# Editing a nanobody against a response regulator receiver protein

The target is a response regulator receiver protein from Methanomicrobiaceae, and the sequence shown may be just one domain of it.

Target sequence: MSGDVERSADDPVKILIVEDDAIIAMDMEQVLNGKGYKVVGRVDRGEKALDAVEEKKPDIVLMDINIKGSLNGIDVAKMLLNDIHIKVIYVTAYSDVNMKEKAFETEPVGYLIKPVRETELIDMIRQATGGDS

Starting nanobody (VHH) sequence: QVQLVESGGGLVQAGGSLRLSCVVSGSISDRYIMGWYRQAPGKQRELVAAINSRDVTAYVDSVKGRFTISKDNAKKTVYLQMNSLKPEDTADYFCNLKDFGGGIGGVWGQGTQVTVSS

The predicted pose of the binder on its target:
């Protein structure tokens, strides 16, 4: 094994999925659970994402930008910006430079453009939890 | 313990204005979100506006341009300025605190009733 610090099986990295496409959300959940992560919830709208973060205390939020409700994913991430224990990875169809710059004002740990390969997703999460400084 | 006390509700004619206040008592961390929620008769409680500890705000579409959330750190108070009120804004309004550096769960106030007459 590498020298990385690993979360044990009885304390897995907790992930909240924020995605309004149920098929995409289910696919991500299956992949993540199969890799030893714990998906603690899936929500499809921004208002519920804030509630779920407070209730479930995830380590990582996988955040689509275009979601249901009046709060988009960037709005949600802005609300969470002051909580250094929660890391945001965007998983979104938006690739344009302006949208990406707005998203980066929320200090995410990653930005993935859909469609996302399993290896890209897992590598990004590993980087986010793998002991950077 | 943290407590939230709302005030400023009442009866107002359509097109009018009200300012809700939420006074926070107790200690809160520097990692929080405060919000105003509302619950109309027969409906579920819904978010109206939120503000975090760094003054970032968010609003639901139905109130954008009409409502403003703000806070006064010295008075430990969060406000909701409600302009151009509509009968659809009639609801109980609740202040909520999510203190990410504090304790378990969110804290809710008792609510203040806003009634907008046509």
């Amino acid at each position: 094994m590498s020298g990385d610090v690993e979360r044990s099986a009885d304390d897995p990295v907790k992930i909240l999925i924020v995605e309004d496409d149920a098929i995409i959300a289910m696919d991500m959940e299956q992949v993540l659970n199969g890799k030893g992560y714990k998906v603690v919830g899936r929500v499809d709208r921004g208002e519920k994402a804030l509630d779920a973060v407070e209730e479930k205390k995830p380590d990582i939020v996988l955040m689509d930008i275009n979601i249901k409700g009046s709060l988009n994913g960037i709005d949600v991430a802005k609300m969470l910006l002051n909580d250094i224990h929660i890391k945001v990875i965007y998983v979104t169809a938006y690739s344009d430079v302006n949208m990406k710059e707005k998203a980066f004002e929320t200090e995410p740990v990653g930005y993935l453009i859909k469609p996302v390969r399993e290896t890209e997703l897992i590598d990004m999460i590993r980087q986010a939890t793998g002991g950077d400084s | 313990q943290v407590q939230l006390v709302e005030s400023g509700g009442g009866l107002v004619q359509a097109g009018g204005s009200l300012r809700l206040s939420c006074v926070v008592s107790g200690s809160i961390s520097d990692r929080y979100i405060m919000g105003w929620y509302r619950q109309a008769p027969g409906k579920q409680r819904e978010l109206v506006a939120a503000i975090n500890s760094r003054d970032v705000t968010a609003y639901v579409d139905s109130v954008k341009g009409r409502f403003t959330i703000s806070k006064d750190n010295a008075k430990k108070t969060v406000y909701l300025q409600m302009n151009s009120l509509k009968p659809e804004d009639t609801a109980d309004y609740f202040c909520n605190l999510k203190d990410f550096g504090g304790g378990i769960g969110g804290v809710w106030g008792q609510g203040t009733q806003v009634t907008v007459s046509s």

Numbering runs sequentially along each chain and follows no antibody scheme. The site includes target residues L50, D51, V53, E54, D75, K78, M79 and L80 in helices, and S70, L71 and L81 through H85 in loops.

All structures here are computed, as is every verdict on whether binding rises, falls or holds steady; nothing is measured. Every edit is to the nanobody, and each mutant is compared with the parent sequence, meaning the best design so far.

## D30K+K98R+G105Q

What happens when D30K in CDR1 joins K98R and G105Q in CDR3?

The combination is predicted to diminish binding. In the parent sequence, binder K98 lies against target L50, D51 and E54, forming a salt bridge with D51. Binder G105 only grazes target E54, and D30 has no stable partner. The mutant cannot be placed confidently, so its contacts are unknown and no single edit can be blamed. The edits are dropped.

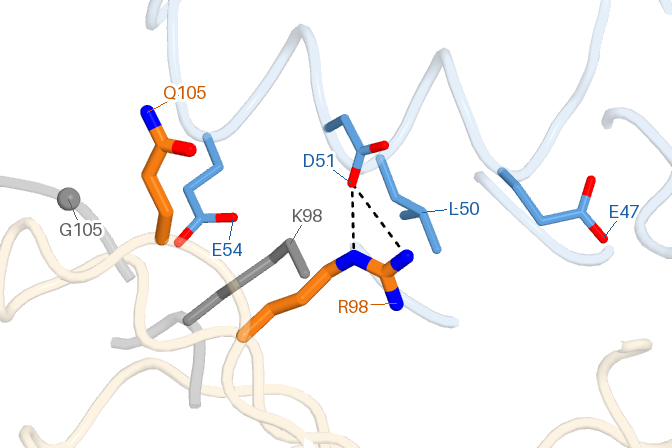
K98R and G105Q near target L50, D51 and E54, with old side chains in gray, new ones in orange and target residues in blue. These views use one predicted model apiece and draw its polar contacts as dashes; only those that persist from model to model count as bonds in the text.

## K98R+G106P

How does K98R fare alongside G106P, also in CDR3?

This mutant is a poorer predicted binder, again with no reliable pose. Arginine keeps the charge that binder K98 offers target D51, but has a broader tip. Proline stiffens the backbone at binder position 106, which skims target E54, and removes a hydrogen-bond donor. Either edit could be responsible, and neither is kept.

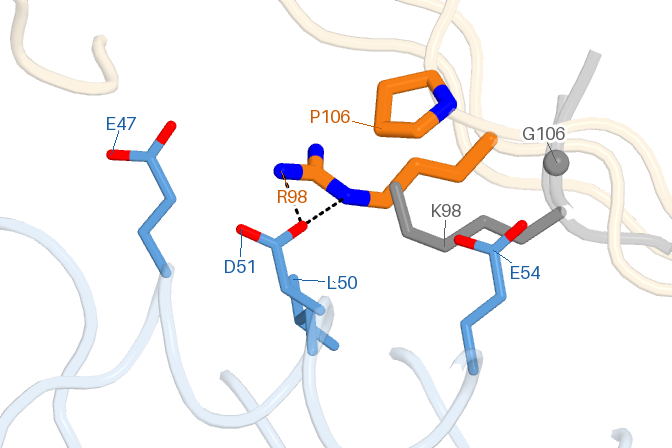
K98R and G106P near target E47, L50, D51 and E54.

## N52I+Y59N+F100R

What follows from combining N52I and Y59N in CDR2 with F100R in CDR3?

The result is a predicted loss. In the parent sequence, binder N52 hydrogen-bonds to the backbone of target K78, which an isoleucine side chain cannot do. Binder F100 rests among target V53, E54, L80, D83 and I86, a partly greasy patch that may suit a ring better than a charge. Binder Y59 just brushes target L71. With no trustworthy pose for the mutant, these explanations remain guesses. The parent sequence stays.

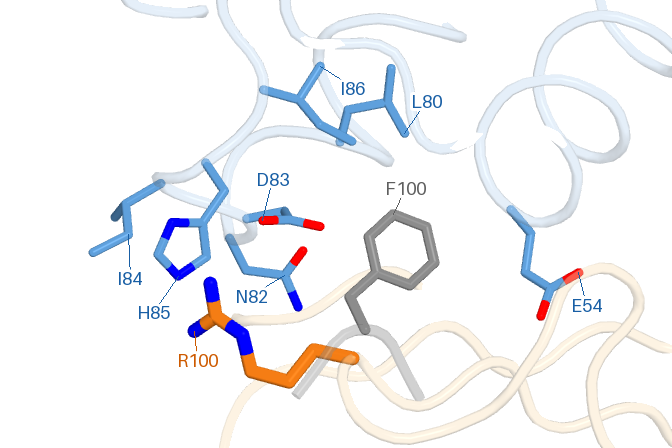
F100R near target E54, L80, D83 and I86, with the mutant laid onto the parent sequence's pose.

## R31Q

What does exchanging arginine for glutamine at CDR1 position 31 do?

R31Q is predicted to boost binding. Binder R31 forms a salt bridge with target D83, whereas Q31 only brushes target I84. Binder F100 also loses its contact with target L80. The contacts do not explain the gain, though an exposed salt bridge may be worth little once the cost of immobilizing arginine and displacing water is paid. This mutant becomes the parent sequence.

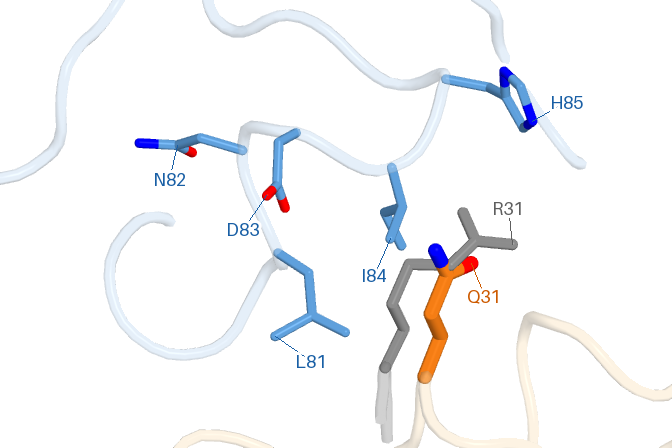
R31Q beside target N82, D83 and I84.

## V56I

Does the extra carbon of V56I in CDR2 matter?

Predicted binding is essentially unchanged. Binder V56 leans on target K78, and isoleucine reaches M79 as well. Binder N52 and F100 also regain contact with target M79 and L80, respectively. A larger hydrophobic side chain evidently fits, but added contacts need not make a better design. The edit is not adopted here.

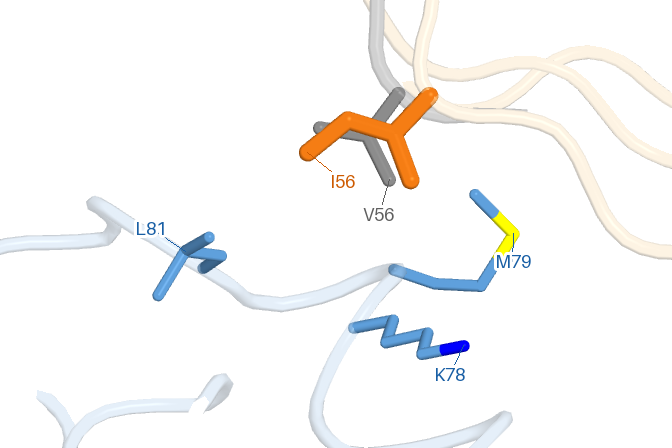
V56I beside target K78, M79 and L81.

## N52V+R54H+V56Q

How does CDR2 respond to N52V, R54H and V56Q together?

The predicted loss is large. In the parent sequence, binder N52 lightly touches target K78, M79 and L81, binder R54 forms a salt bridge with target D83, and binder V56 sits against target K78. The edits remove a polar amide, trade a dependable positive charge for mostly neutral histidine, and make a hydrophobic position polar. Any of these might hurt, but the pose is too uncertain to tell. All are discarded.

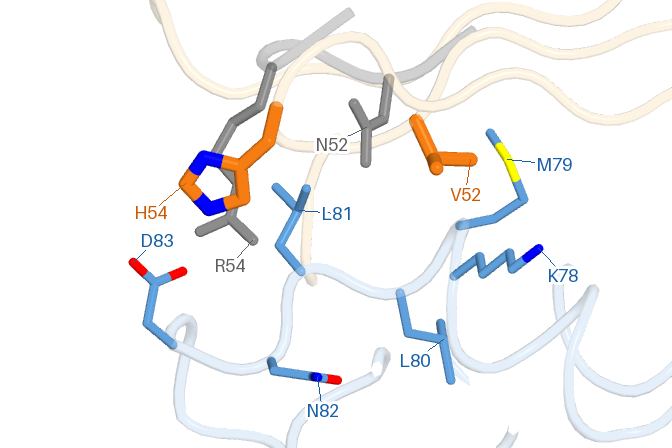
N52V and R54H near target K78, M79, L81 and D83, with the mutant laid onto the parent sequence's pose.

## A50M+L97N

What comes of pairing A50M in CDR2 with L97N in CDR3?

The pair yields a better predicted binder. Binder A50 scarcely reaches target M79, while methionine settles against both target L50 and M79. Binder position 97 goes from no lasting contact to a faint one with target E54.

Elsewhere, binder D99 gains a backbone hydrogen bond to target E54, and binder N52 and F100 pick up target M79 and L80. Binder A58 and K98 lose their packing against target M79 and D51, respectively. Methionine covering a hydrophobic patch is a plausible source of the gain, but L97N may contribute. Both edits are carried forward.

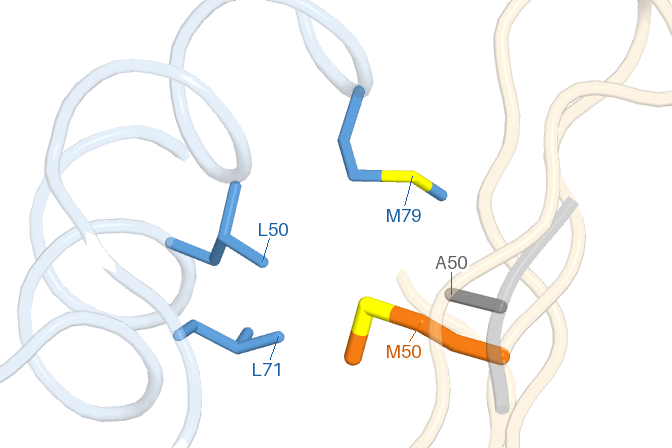
A50M near target L50, L71 and M79.

## A58V

What is the effect of A58V alone in CDR2?

It brings a predicted gain. Alanine at binder position 58 hardly touches target L71 and M79, whereas valine presses against both and against D75. Its two extra methyl groups probably fill space over this largely hydrophobic surface. Since nothing else is edited, the credit goes to A58V, which joins the parent sequence.

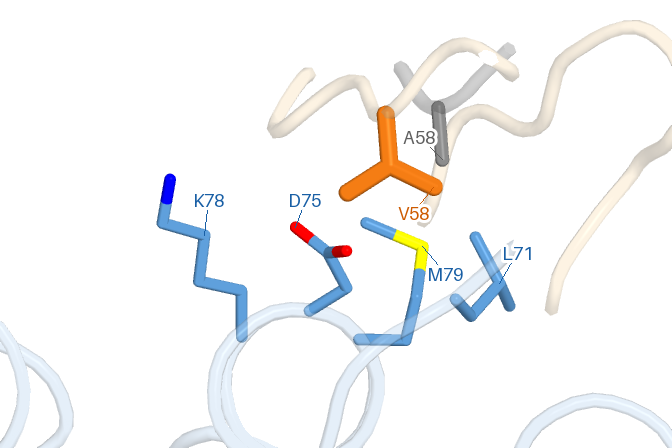
A58V near target L71, D75, K78 and M79.

## D30N+R54K+V56I

How does D30N in CDR1 combine with R54K and V56I in CDR2?

Together they are predicted to boost binding. Binder R54 now only rests against target D83, while lysine forms a salt bridge with it and lies along target N82. Binder I56 adds target L81 to valine's contacts with K78 and M79, although binder N52 loses its packing on target M79. Binder position 30 has no stable partner before or after.

V56I was neutral in an earlier parent sequence, so the salt bridge is a tempting explanation, but the edits are not separated here. All three are kept.

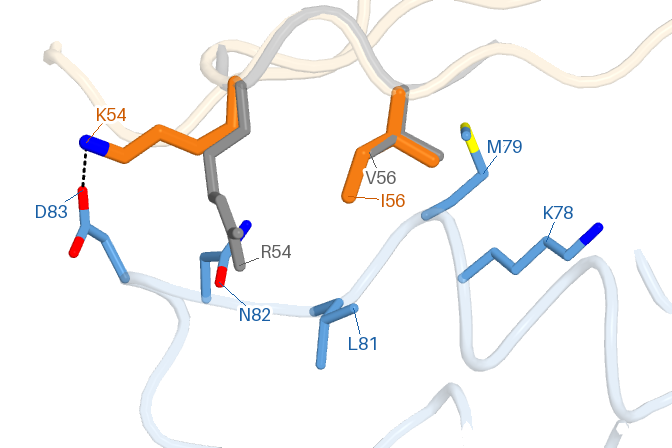
V56I and R54K beside target K78, M79, L81, N82 and D83.

## N52D+F100L

What happens with N52D in CDR2 and F100L in CDR3?

This mutant is a far poorer predicted binder. Binder N52 hydrogen-bonds to the backbone of target K78 and M79, but aspartate merely grazes target K78 and N82. Lacking the amide's donor group, it is probably a poor partner for backbone carbonyls. Binder F100 covers target V53, E54, L80 and I84, and the smaller leucine retains only E54.

Binder I33 also leaves target L50, while binder S53 gains a hydrogen bond to target N82. Both edited positions lose contacts, so the damage cannot be assigned to one. The parent sequence stands.

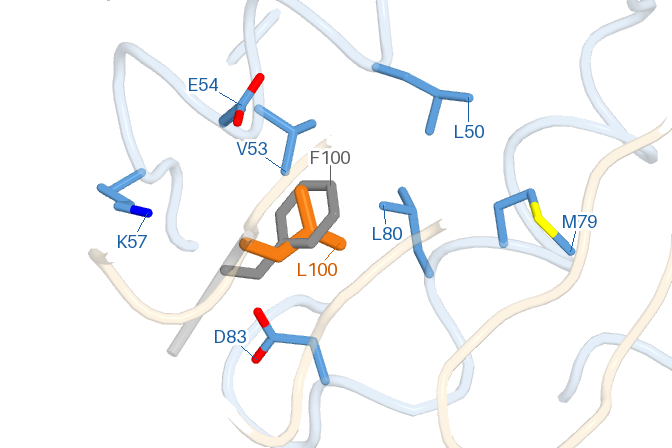
F100L near target V53, E54, L80 and D83.

## S53A+K98W

What do S53A in CDR2 and K98W in CDR3 do together?

Predicted binding holds about level. Binder S53 has no stable contact, and alanine only skims target N82. Tryptophan keeps binder K98's packing on target L50 and E54, and replaces the salt bridge to D51 with a hydrogen bond.

Binder M50 also reaches target L71, binder N52 bonds to the backbone of target L81, and the backbone of binder G105 bonds to target E54. These additions bring no net advantage, and the edits are not retained.

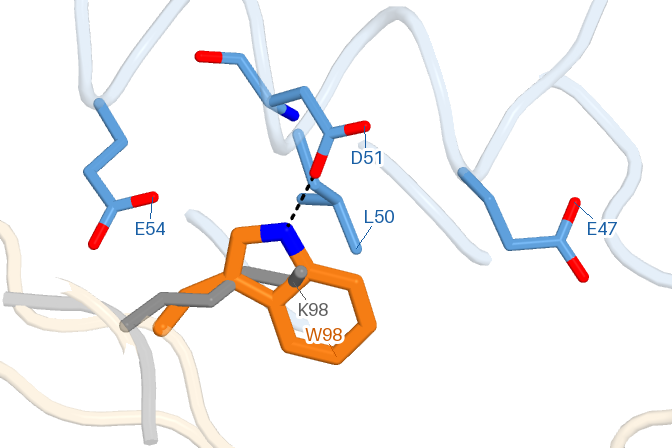
K98W near target L50, D51 and E54.

## I104S

How does I104S in CDR3 affect the design?

It makes no appreciable difference to predicted binding. Neither isoleucine nor serine keeps contact with the target, which probably explains the tolerance: even a CDR3 residue can lie outside the interface. The parent sequence keeps I104.

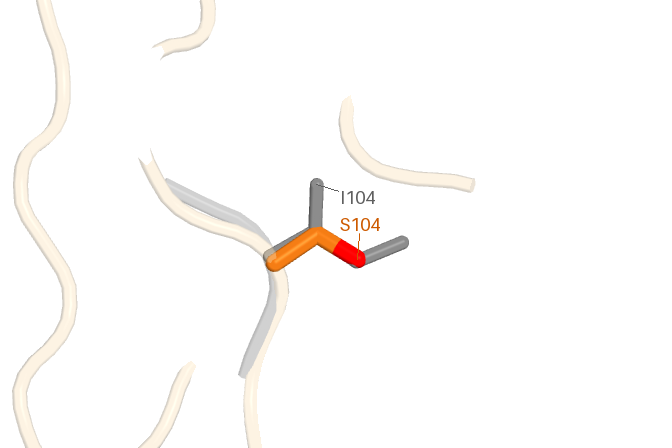
I104S, with no target residue close enough to be drawn.

## M50A+K54R

What if M50A and K54R restore two of the starting CDR2 residues?

The reversal is predicted to diminish binding. Alanine gives up methionine's packing on target L50 and M79, leaving only a light touch on M79, and binder I33 also loses target L50. Arginine still lies against target N82 and D83, but without lysine's salt bridge. This supports the value of binder M50 and K54 as a pair without showing the share of each. Both stay.

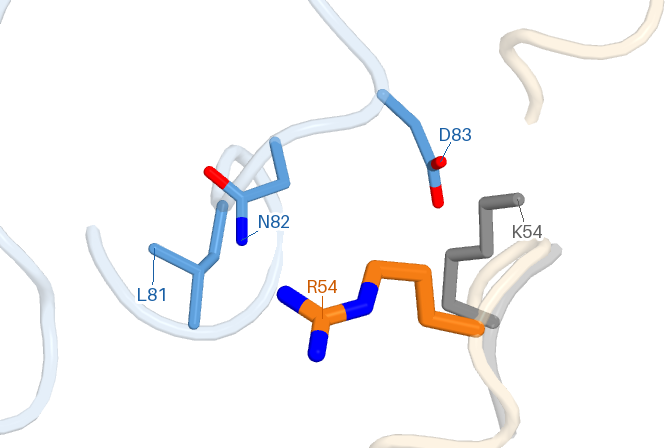
K54R beside target L81, N82 and D83.

## K98W

What does K98W do by itself?

The mutant and the parent sequence are comparable predicted binders. Tryptophan again rests on target L50 and E54 and hydrogen-bonds to D51. Binder M50 gains target L71, binder N52 bonds to the backbone of target L81, and binder S53 makes a backbone hydrogen bond with target N82. A positive charge therefore seems dispensable at position 98, perhaps because the indole supplies both bulk and a donor. Lysine is retained.

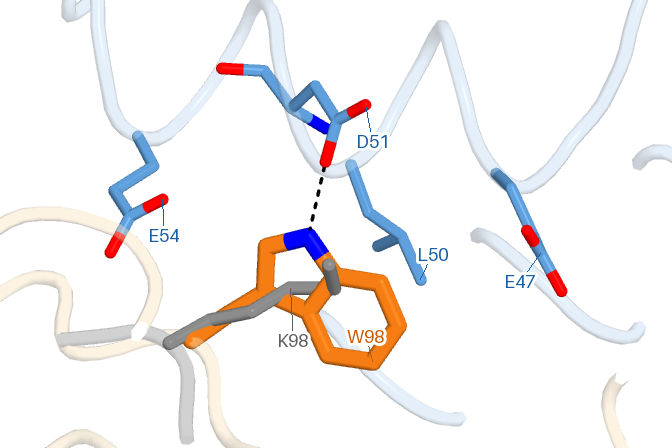
K98W near target E47, L50, D51 and E54.

## K98D

How does aspartate compare with lysine at the same CDR3 position?

K98D is predicted to diminish binding sharply, and no dependable pose emerges. Aspartate probably falls short of the packing that lysine and tryptophan provide on target L50, and it would bring a negative charge toward target D51 and E54. Losing the positive charge is unlikely to be the whole reason, since neutral tryptophan is tolerated. The edit is rejected.

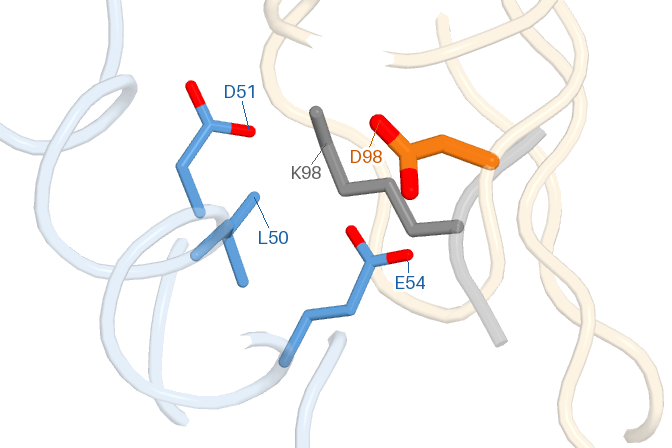
K98D near target L50, D51 and E54.

## The best design

The best design carries D30N+R31Q+A50M+R54K+V56I+A58V+L97N. It is a far better predicted binder than the starting nanobody, and its interface is modelled with confidence.

Final sequence: QVQLVESGGGLVQAGGSLRLSCVVSGSISNQYIMGWYRQAPGKQRELVAMINSKDITVYVDSVKGRFTISKDNAKKTVYLQMNSLKPEDTADYFCNNKDFGGGIGGVWGQGTQVTVSS

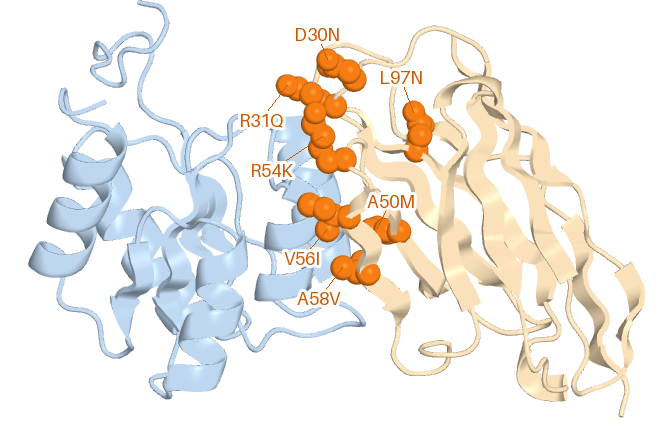
The whole final complex, with the target in pale blue, the binder in pale orange and side chains that differ from the start as orange spheres.

## What this target wants from a binder

The predictions favor hydrophobic cover around target M79 and its neighbors L50 and L71, supplied by binder I33, L47, M50, I56 and V58. Valine beats alanine at position 58, methionine is the likely preference at 50, and either valine or isoleucine serves at 56. Binder F100 spreads an aromatic ring over target V53, E54, L80 and I84.

Polar contacts border this surface. Binder N52 offers an amide to the backbone of target K78 and M79. Target D83 meets binder K54 through a salt bridge and, through its backbone, binder Q31, which is favored over arginine. Binder position 98 accepts lysine or tryptophan, each packing on target L50 and bonding to D51. The backbone of binder D99 and G106 hydrogen-bonds to target E54, while position 104 appears to matter little.

The clearest thing to avoid is aspartate at binder position 98. The predictions also counsel against replacing binder N52 or F100, or using arginine at 98, although those edits appear only in combination with others.